# An antibody Fv against a bacterial T9SS sorting domain

An asparagine at the end of a strand sat in the middle of this site, within reach of both antibody chains and just ahead of a leucine-bearing loop. It belonged to the target, a bacterial T9SS type A sorting domain-containing protein. All structures and binding effects described here were computed, and none was measured.

Target: MKRLESYHLSQNYPNPFNPCTEISYHLPKPSFVTLKVYDVLGREMMTLVNEKKPAGTYKINLNALGLESGIYFYQLKTEDFTEKKKMILLK

Starting Fv: VH: EVQLQQSGTVLARPGASVKMSCEASGYSATTNQIHWVKQRPGQGLEWIGAINRNSGKPSYIQKFKGKAKLTAVTSTTSVYMELSSLTNEDSAVYYCTLFFYIDQGFYWGQGTLVTVSA VL: EIVLTQSPVTLSVTPGDSVSLSCRASRDISKNLHWFQQTSHESPRLLIKYANKLESGIPSRFSGSGSGTDFTLSINSVETEDFGMYFCQQYQELPVTFGGGTKLEIK

Co-folded model of the target and the binder:
């Protein structure tokens, strides 16, 4: 049954985006979640989620107001899962 | 519940400087920006600038470069705006407003009235 | 910077009337537009986010529509508490800009 329930981090949509995009993720069990955005130099740009959440599927509507065009990375992290994906802000 | 508390009314003389505060509370540990807006009596809303509370990096509309200075104190939730070389044109209500990247809403403080008179 | 033009400047109505307020952007801002209400001597109050999303706690008689450059705020059956100023705001890019406002007043 472990194969039927797993953590998931979606690719953002739209991508490229300006300045809004949607990120979805799934928690198979209650988890303390961080979702953070980094630039290409690994500098932390923002924290989008930093709290305990019940099991379920979540959607985040991100508005990157004030960020410059470029490549960014968003990372979902829990006790049991870490995943990073690339997103492209194109103004 | 998000709350923004701004410092009290300022009476100032021409040529002086004023520093006002904005303290945000009641929100999660997500990254946010504090934006500042000017409103003169009977007039519209004019954006001054914004500051990322975490990085302390400000941005300004050209008109307010050199007039306004935004700073953040990393150990608190407070952000400050200093207006320099005050003139009668600076008499206005100044709002701070909190912007979250994921909520996209703007949550406004109660405003700080600045009156400049001889 | 992106200029927002609101019309009409003043709208005089009787309670119970339905009205529409216009906001036109000088460039495509997708749906990155908010609508605010400002009653006498108070802070602006967020009504509509992202062109058409009703903010929590706002009466359902308010609605928003539009995308790109043309946006509308609609009030179905105006109530006495609705009189005041209405502003649109774009947040597509910095600097954030506001429309000049529409005054909704009692006839």
């Amino acid at each position: 049954m472990k194969r039927l329930e797993s953590y998931h981090l979606s690719q953002n949509y739209p991508n490229p985006f300006n300045p809004c995009t949607e990120i979805s993720y799934h928690l198979p069990k209650p988890s303390f979640v961080t979702l953070k955005v980094y630039d290409v130099l690994g500098r932390e740009m923002m924290t989008l989620v930093n709290e305990k959440k019940p099991a379920g599927t979540y959607k985040i509507n991100l508005n990157a107001l004030g960020l410059e065009s470029g490549i960014y990375f968003y990372q979902l992290k829990t006790e049991d899962f870490t995943e990073k994906k690339k997103m492209i802000l194109l103004k | 519940e998000v709350q923004l508390q701004q410092s009290g009314t300022v009476l100032a003389r021409p040529g002086a400087s004023v520093k006002m505060s904005c303290e945000a509370s009641g929100y999660s540990a997500t990254t946010n920006q504090i934006h500042w807006v000017k409103q003169r009596p009977g007039q519209g809303l004019e954006w001054i600038g914004a500051i990322n509370r975490n990085s302390g990096k400000p941005s300004y509309i050209q008109k307010f470069k050199g007039k306004a200075k935004l700073t953040a104190v990393t150990s608190t939730t407070s952000v400050y705006m200093e207006l320099s070389s005050l003139t009668n044109e600076d008499s206005a209500v100044y709002y701070c407003t909190l912007f979250f990247y994921i909520d996209q809403g703007f949550y406004w403080g109660q405003g700080t009235l600045v009156t400049v008179s001889a | 910077e992106i200029v927002l033009t609101q019309s009409p400047v003043t709208l005089s109505v009787t309670p119970g009337d339905s009205v529409s307020l216009s906001c036109r952007a000088s460039r495509d801002i997708s749906k990155n537009l908010h609508w605010f209400q400002q009653t006498s001597h108070e802070s602006p109050r967020l009504l509509i986010k992202y062109a058409n999303k009703l903010e929590s706690g706002i009466p359902s008689r308010f609605s928003g529509s539009g995308s790109g450059t043309d946006f509308t705020l609609s009030i179905n059956s105006v109530e006495t508490e609705d009189f005041g100023m209405y502003f649109c705001q774009q947040y597509q890019e910095l600097p954030v800009t506001f429309g000049g406002g529409t005054k909704l007043e009692i006839k």

Numbering runs sequentially along each chain. The central asparagine was target N63, and the loop leucine was target L65. Each mutant was compared with the parent sequence, the best design up to that point.

## The heavy-chain loops along the target's strands

Heavy-chain F99→L + F106→W, with light-chain E93→V, was predicted to bind far worse. Heavy-chain F99 had packed against target N63 and L65, while the other two residues had only grazed L65. The mutant had no reliable pose, and no single substitution could be blamed.

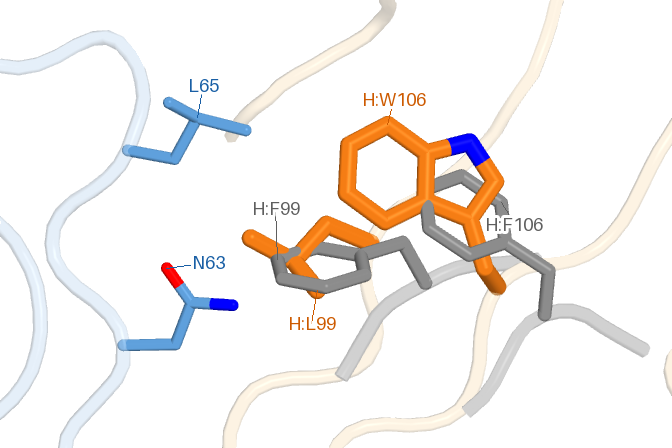
Heavy-chain F99→L + F106→W beside target N63 and L65, with old side chains gray, new ones orange and target residues blue. The close-ups each come from a single predicted structure, whose polar contacts are dashed; the description keeps to bonds found in a majority of the models.

With heavy-chain Y101→H + I102→S, the modelled interaction got weaker. Histidine kept the backbone hydrogen bond to target N63 and the contact with M46, but lost A64. Serine, small and polar, could not reproduce isoleucine's packing on target L48 and I60. New contacts formed elsewhere, but heavy-chain T31 and Q33 lost hydrogen bonds.

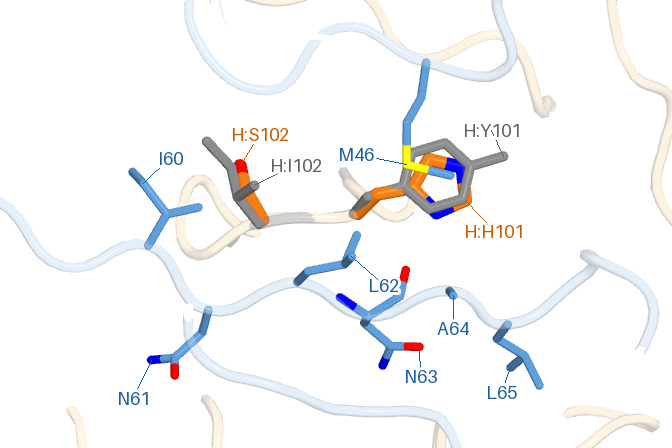
Heavy-chain Y101→H + I102→S with target M46, I60, N63 and A64.

Heavy-chain A29→N + T31→S was predicted to improve binding. The longer asparagine rested against target N50, which alanine had scarcely reached. Serine retained threonine's hydroxyl, its packing on target M46 and its hydrogen bonds to the T47 backbone, so the methyl group seemed dispensable. Light-chain Q92 also gained contact with target P19. Both substitutions entered the parent sequence.

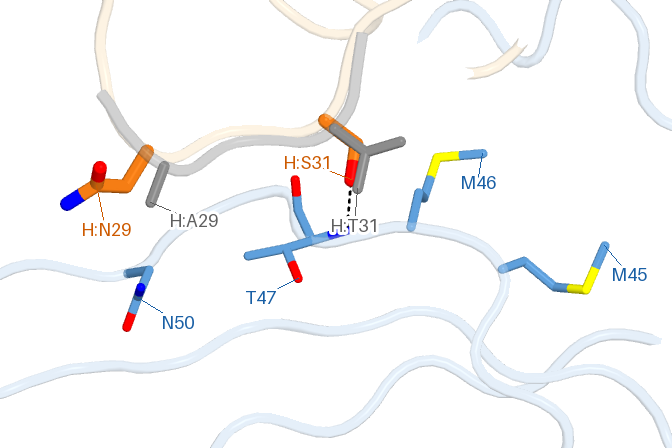
Heavy-chain A29→N + T31→S with target M46, T47 and N50.

For heavy-chain F99→K + Y101→F, predicted binding was much weaker. Phenylalanine preserved the contacts of Y101. Lysine still lay against target L65 but traded packing on N63 for a hydrogen bond to its backbone. Heavy-chain Q104 lost its hold on target N61 and N63, and light-chain N32 lost a hydrogen bond to N63. A charge in place of a packed ring was the likelier cause.

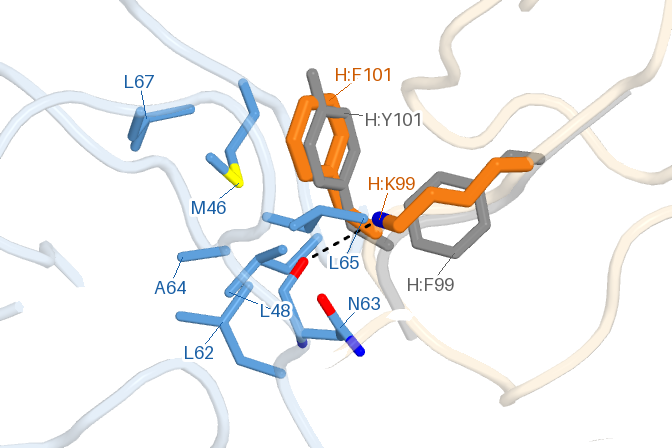
Heavy-chain F99→K + Y101→F with target M46, N63 and L65.

## The light-chain loops and the target's turns

Light-chain Y91→F + L94→S made the modelled interface deteriorate. The ring at 91 still packed on target N63, although light-chain N32 lost its bond there. Serine hardly reached target L65 and G66, suggesting that this loop needed leucine's nonpolar bulk.

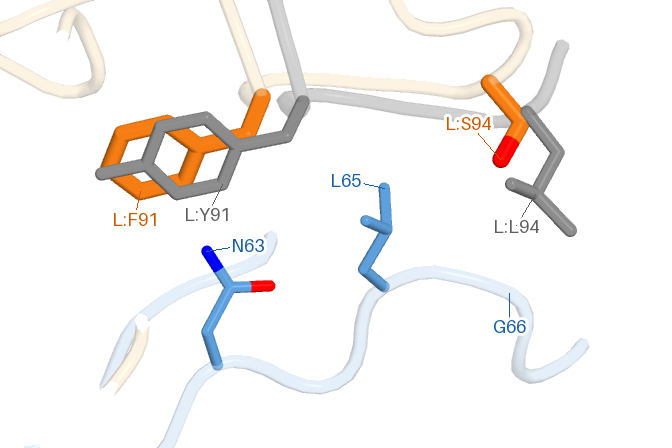
Light-chain Y91→F + L94→S with target N63, L65 and G66.

Heavy-chain F106→L + light-chain L94→W was predicted to impair binding severely. No dependable pose remained. Tryptophan may have crowded target L65 and G66, where leucine had fitted, but the loss of the heavy-chain ring near L65 could also have been responsible.

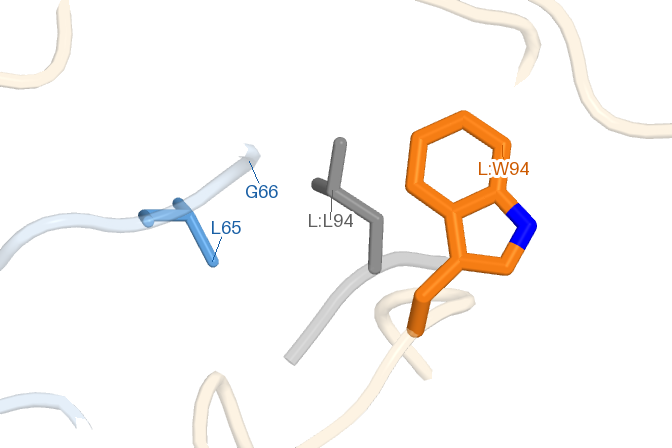
Light-chain L94→W, laid onto the earlier design's pose, with target L65 and G66.

With light-chain Q92→E + L94→M, the modelled interaction got far weaker. Methionine maintained the packing on target L65 and G66. Glutamate gave up glutamine's hydrogen bonds to target N18 and its packing on P19, and light-chain N32 again let go of N63. Unlike an amide, a carboxylate cannot donate a hydrogen bond, which plausibly explained the losses at N18.

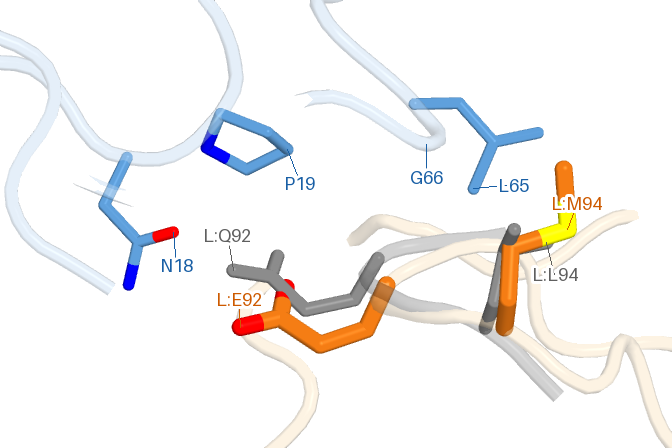
Light-chain Q92→E + L94→M with target N18, P19, L65 and G66.

Light-chain Y50→W + Y91→F was predicted to bind worse. Tryptophan reached target N61, whereas tyrosine had only skimmed C20, and position 91 exchanged packing on target N63 for a backbone hydrogen bond. Meanwhile light-chain N32 and Q92 lost hydrogen bonds to target N63 and N18, perhaps offsetting the added packing.

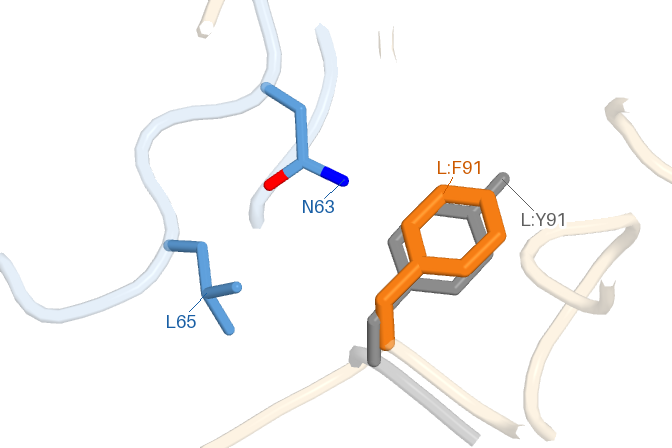
Light-chain Y91→F with target N63 and L65.

After light-chain N32→S + E93→Y, the modelled interface deteriorated sharply. Serine, apparently too short, lost asparagine's hydrogen bond to target N63. Tyrosine merely brushed target N18, as glutamate had brushed L65. Hydrogen bonds from heavy-chain Q104 to target N61 and from light-chain Q92 to target N18 also disappeared.

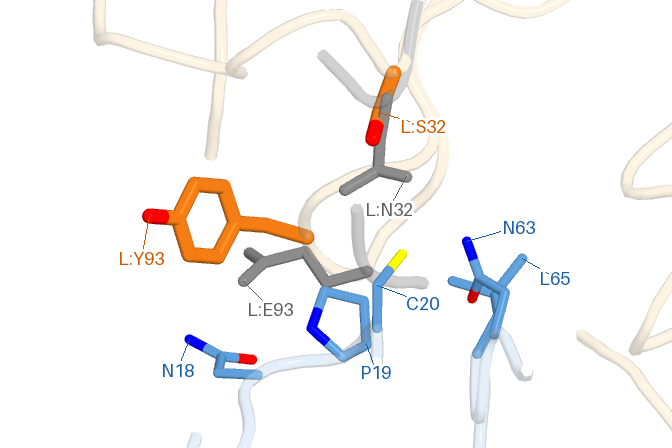
Light-chain N32→S + E93→Y with target N18, N63 and L65.

## CDR-H3 and CDR-H1 from L65 to V49

Heavy-chain F99→P was predicted to bind far worse. No credible pose was found. Proline removed the aromatic ring from target N63 and L65 and probably also constrained the backbone at the base of CDR-H3.

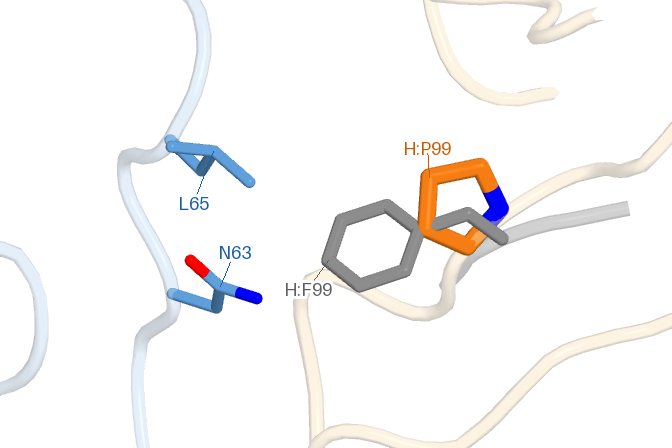
Heavy-chain F99→P with target N63 and L65.

Predicted binding was weaker for heavy-chain Y101→M + Q104→D with light-chain L94→V. Flexible methionine spread onto target L62, N63 and A64, but the shorter aspartate lost the bond to N61 and most contact with N63, and valine no longer reached G66. CDR-H2 gained a hydrogen bond and a salt bridge, while CDR-H1 lost contacts with target M46, T47 and L48. Fresh contacts evidently did not replace the established ones.

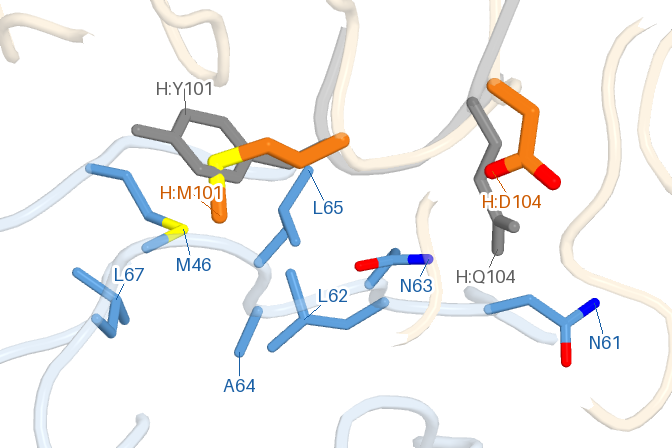
Heavy-chain Y101→M + Q104→D with target M46, N61, L62, N63 and A64.

Heavy-chain F106→Q made the modelled interaction much weaker. Phenylalanine had only grazed target L65, and glutamine made no lasting contact, yet heavy-chain F99, heavy-chain Q104 and light-chain N32 all lost contacts with target N63. The ring probably supported the surrounding loops from within the Fv.

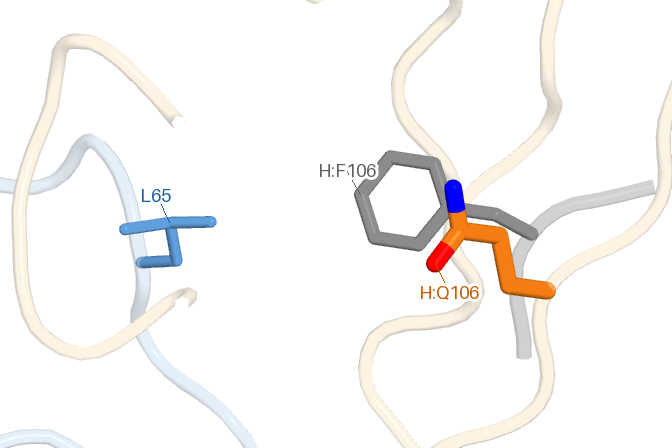
Heavy-chain F106→Q with target L65.

Heavy-chain Y101→V + light-chain V96→N was predicted to impair binding greatly. Tyrosine had packed on target M46 and bonded to the N63 backbone, while the light-chain valine had lain at the edge of target L65. A short, branched residue at 101 may have disturbed this arrangement, but without a trustworthy pose the cause stayed open.

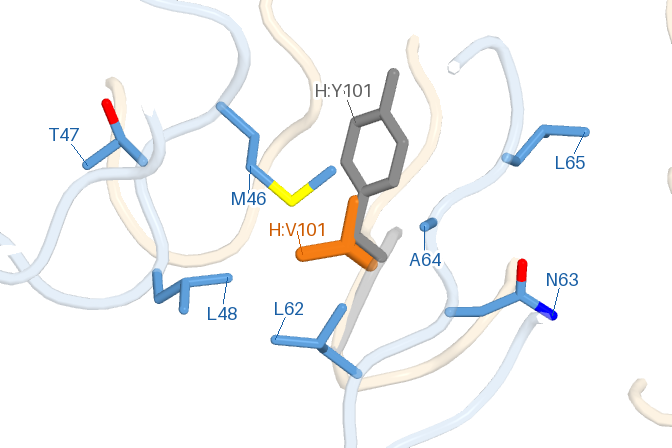
Heavy-chain Y101→V with target M46, N63 and A64.

With heavy-chain F99→Q, predicted binding was far weaker. The complex had no settled pose. Glutamine lacks proline's backbone constraint, so this result pointed to the phenyl ring itself, and its broad nonpolar face against target N63 and L65.

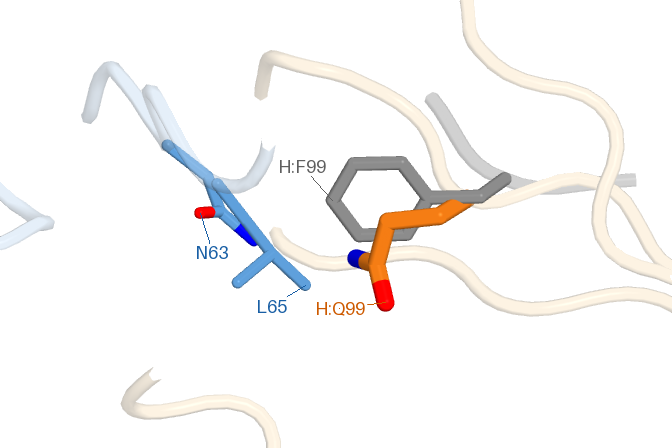
Heavy-chain F99→Q with target N63 and L65.

Heavy-chain S31→N + F99→V + Q104→L was predicted to bind much worse. These positions had engaged target M46 and T47, N63 and L65, and N61 and N63, respectively, and no reliable pose survived. Losing the ring might have been enough, so little could be inferred about the other substitutions.

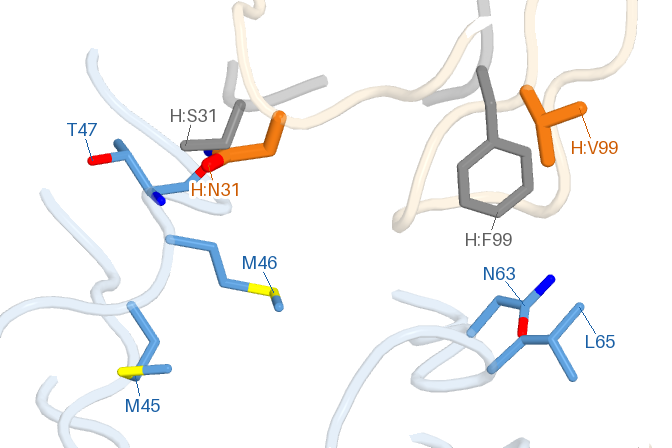
Heavy-chain S31→N + F99→V with target M46, T47, N63 and L65.

Heavy-chain T30→V improved the modelled interface. Threonine had packed on target L48, and valine reached both L48 and V49. Exchanging a hydroxyl for a methyl kept the shape and probably suited these nonpolar neighbours. Valine was carried into the parent sequence.

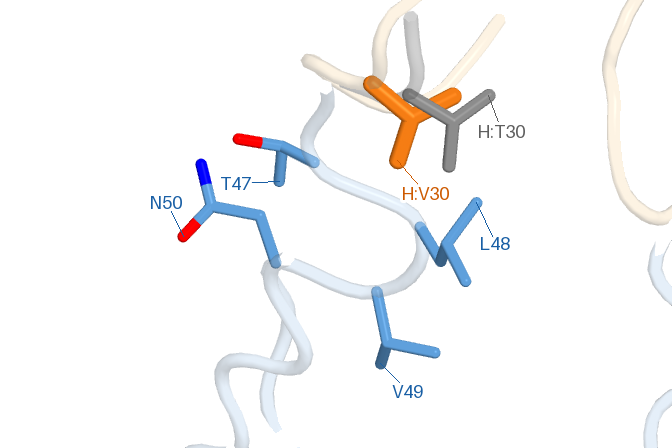
Heavy-chain T30→V with target L48 and V49.

## The light-chain side of N63 and L65

With light-chain Y50→E + Y91→I + V96→E, the modelled interaction got stronger. Neither glutamate made a substantial target contact, and position 91 replaced ring packing on target N63 with a backbone hydrogen bond. Heavy-chain D103 gained hydrogen bonds to the target N61 backbone, while heavy-chain Q104 lost its bond there and light-chain N32 lost its bond to target N63. Removing bulky rings may have let CDR-H3 settle against the strand, though no substitution could be credited alone. All three joined the parent sequence.

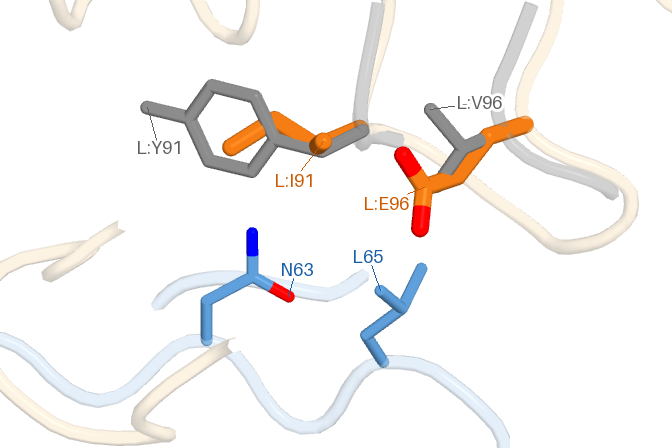
Light-chain Y91→I + V96→E with target N63 and L65.

Light-chain L94→G was predicted to bind far worse. The mutant lacked a convincing pose. Glycine removed the side chain that had covered target L65 and G66, and may also have loosened CDR-L3.

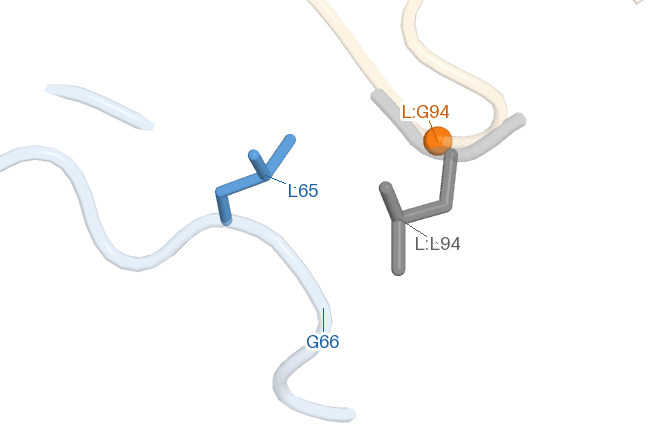
Light-chain L94→G, laid onto the earlier design's pose, with target L65 and G66.

## What the target asks of a binder

The best design combined heavy-chain A29→N + T30→V + T31→S with light-chain Y50→E + Y91→I + V96→E. It was predicted to bind far better than the starting Fv, with a confidently modelled interface.

Final Fv: VH: EVQLQQSGTVLARPGASVKMSCEASGYSNVSNQIHWVKQRPGQGLEWIGAINRNSGKPSYIQKFKGKAKLTAVTSTTSVYMELSSLTNEDSAVYYCTLFFYIDQGFYWGQGTLVTVSA VL: EIVLTQSPVTLSVTPGDSVSLSCRASRDISKNLHWFQQTSHESPRLLIKEANKLESGIPSRFSGSGSGTDFTLSINSVETEDFGMYFCQQIQELPETFGGGTKLEIK

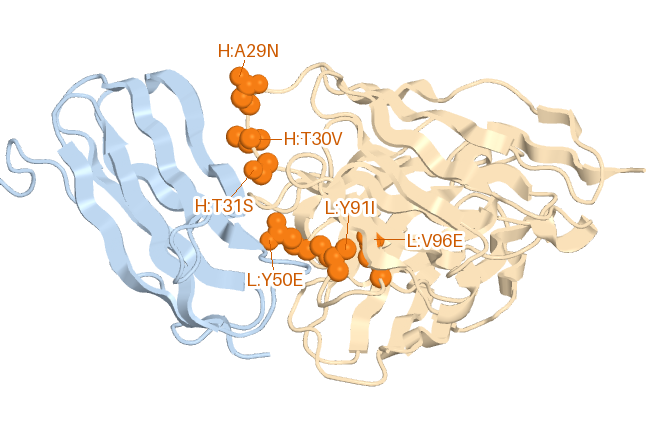
The final complex, with the target pale blue, the binder pale orange and side chains that differ from the start as orange spheres.

Around target N63 and L65, the predictions favored phenylalanine at heavy-chain 99, supported by F106, and leucine at light-chain 94. Heavy-chain Y101 and I102 supplied bulk against target M46, A64 and L48. In CDR-H1, they favored a small hydroxyl residue at 31 and valine at 30, although the latter's packing was not prominent in the final model.

The polar contacts ran largely to the target's backbone: heavy-chain S31 to T47, Q33 to L65, Y101 to N63 and D103 to N61. Neutral amides appeared to suit heavy-chain 104, against target N63, and light-chain 92, beside target N18 and P19. Light-chain I91 added a backbone hydrogen bond to target N63.

The predictions argued against replacing heavy-chain F99 or F106 and against stripping away light-chain L94. With less certainty, they also disfavored shrinking heavy-chain I102 or putting a carboxylate at light-chain 92.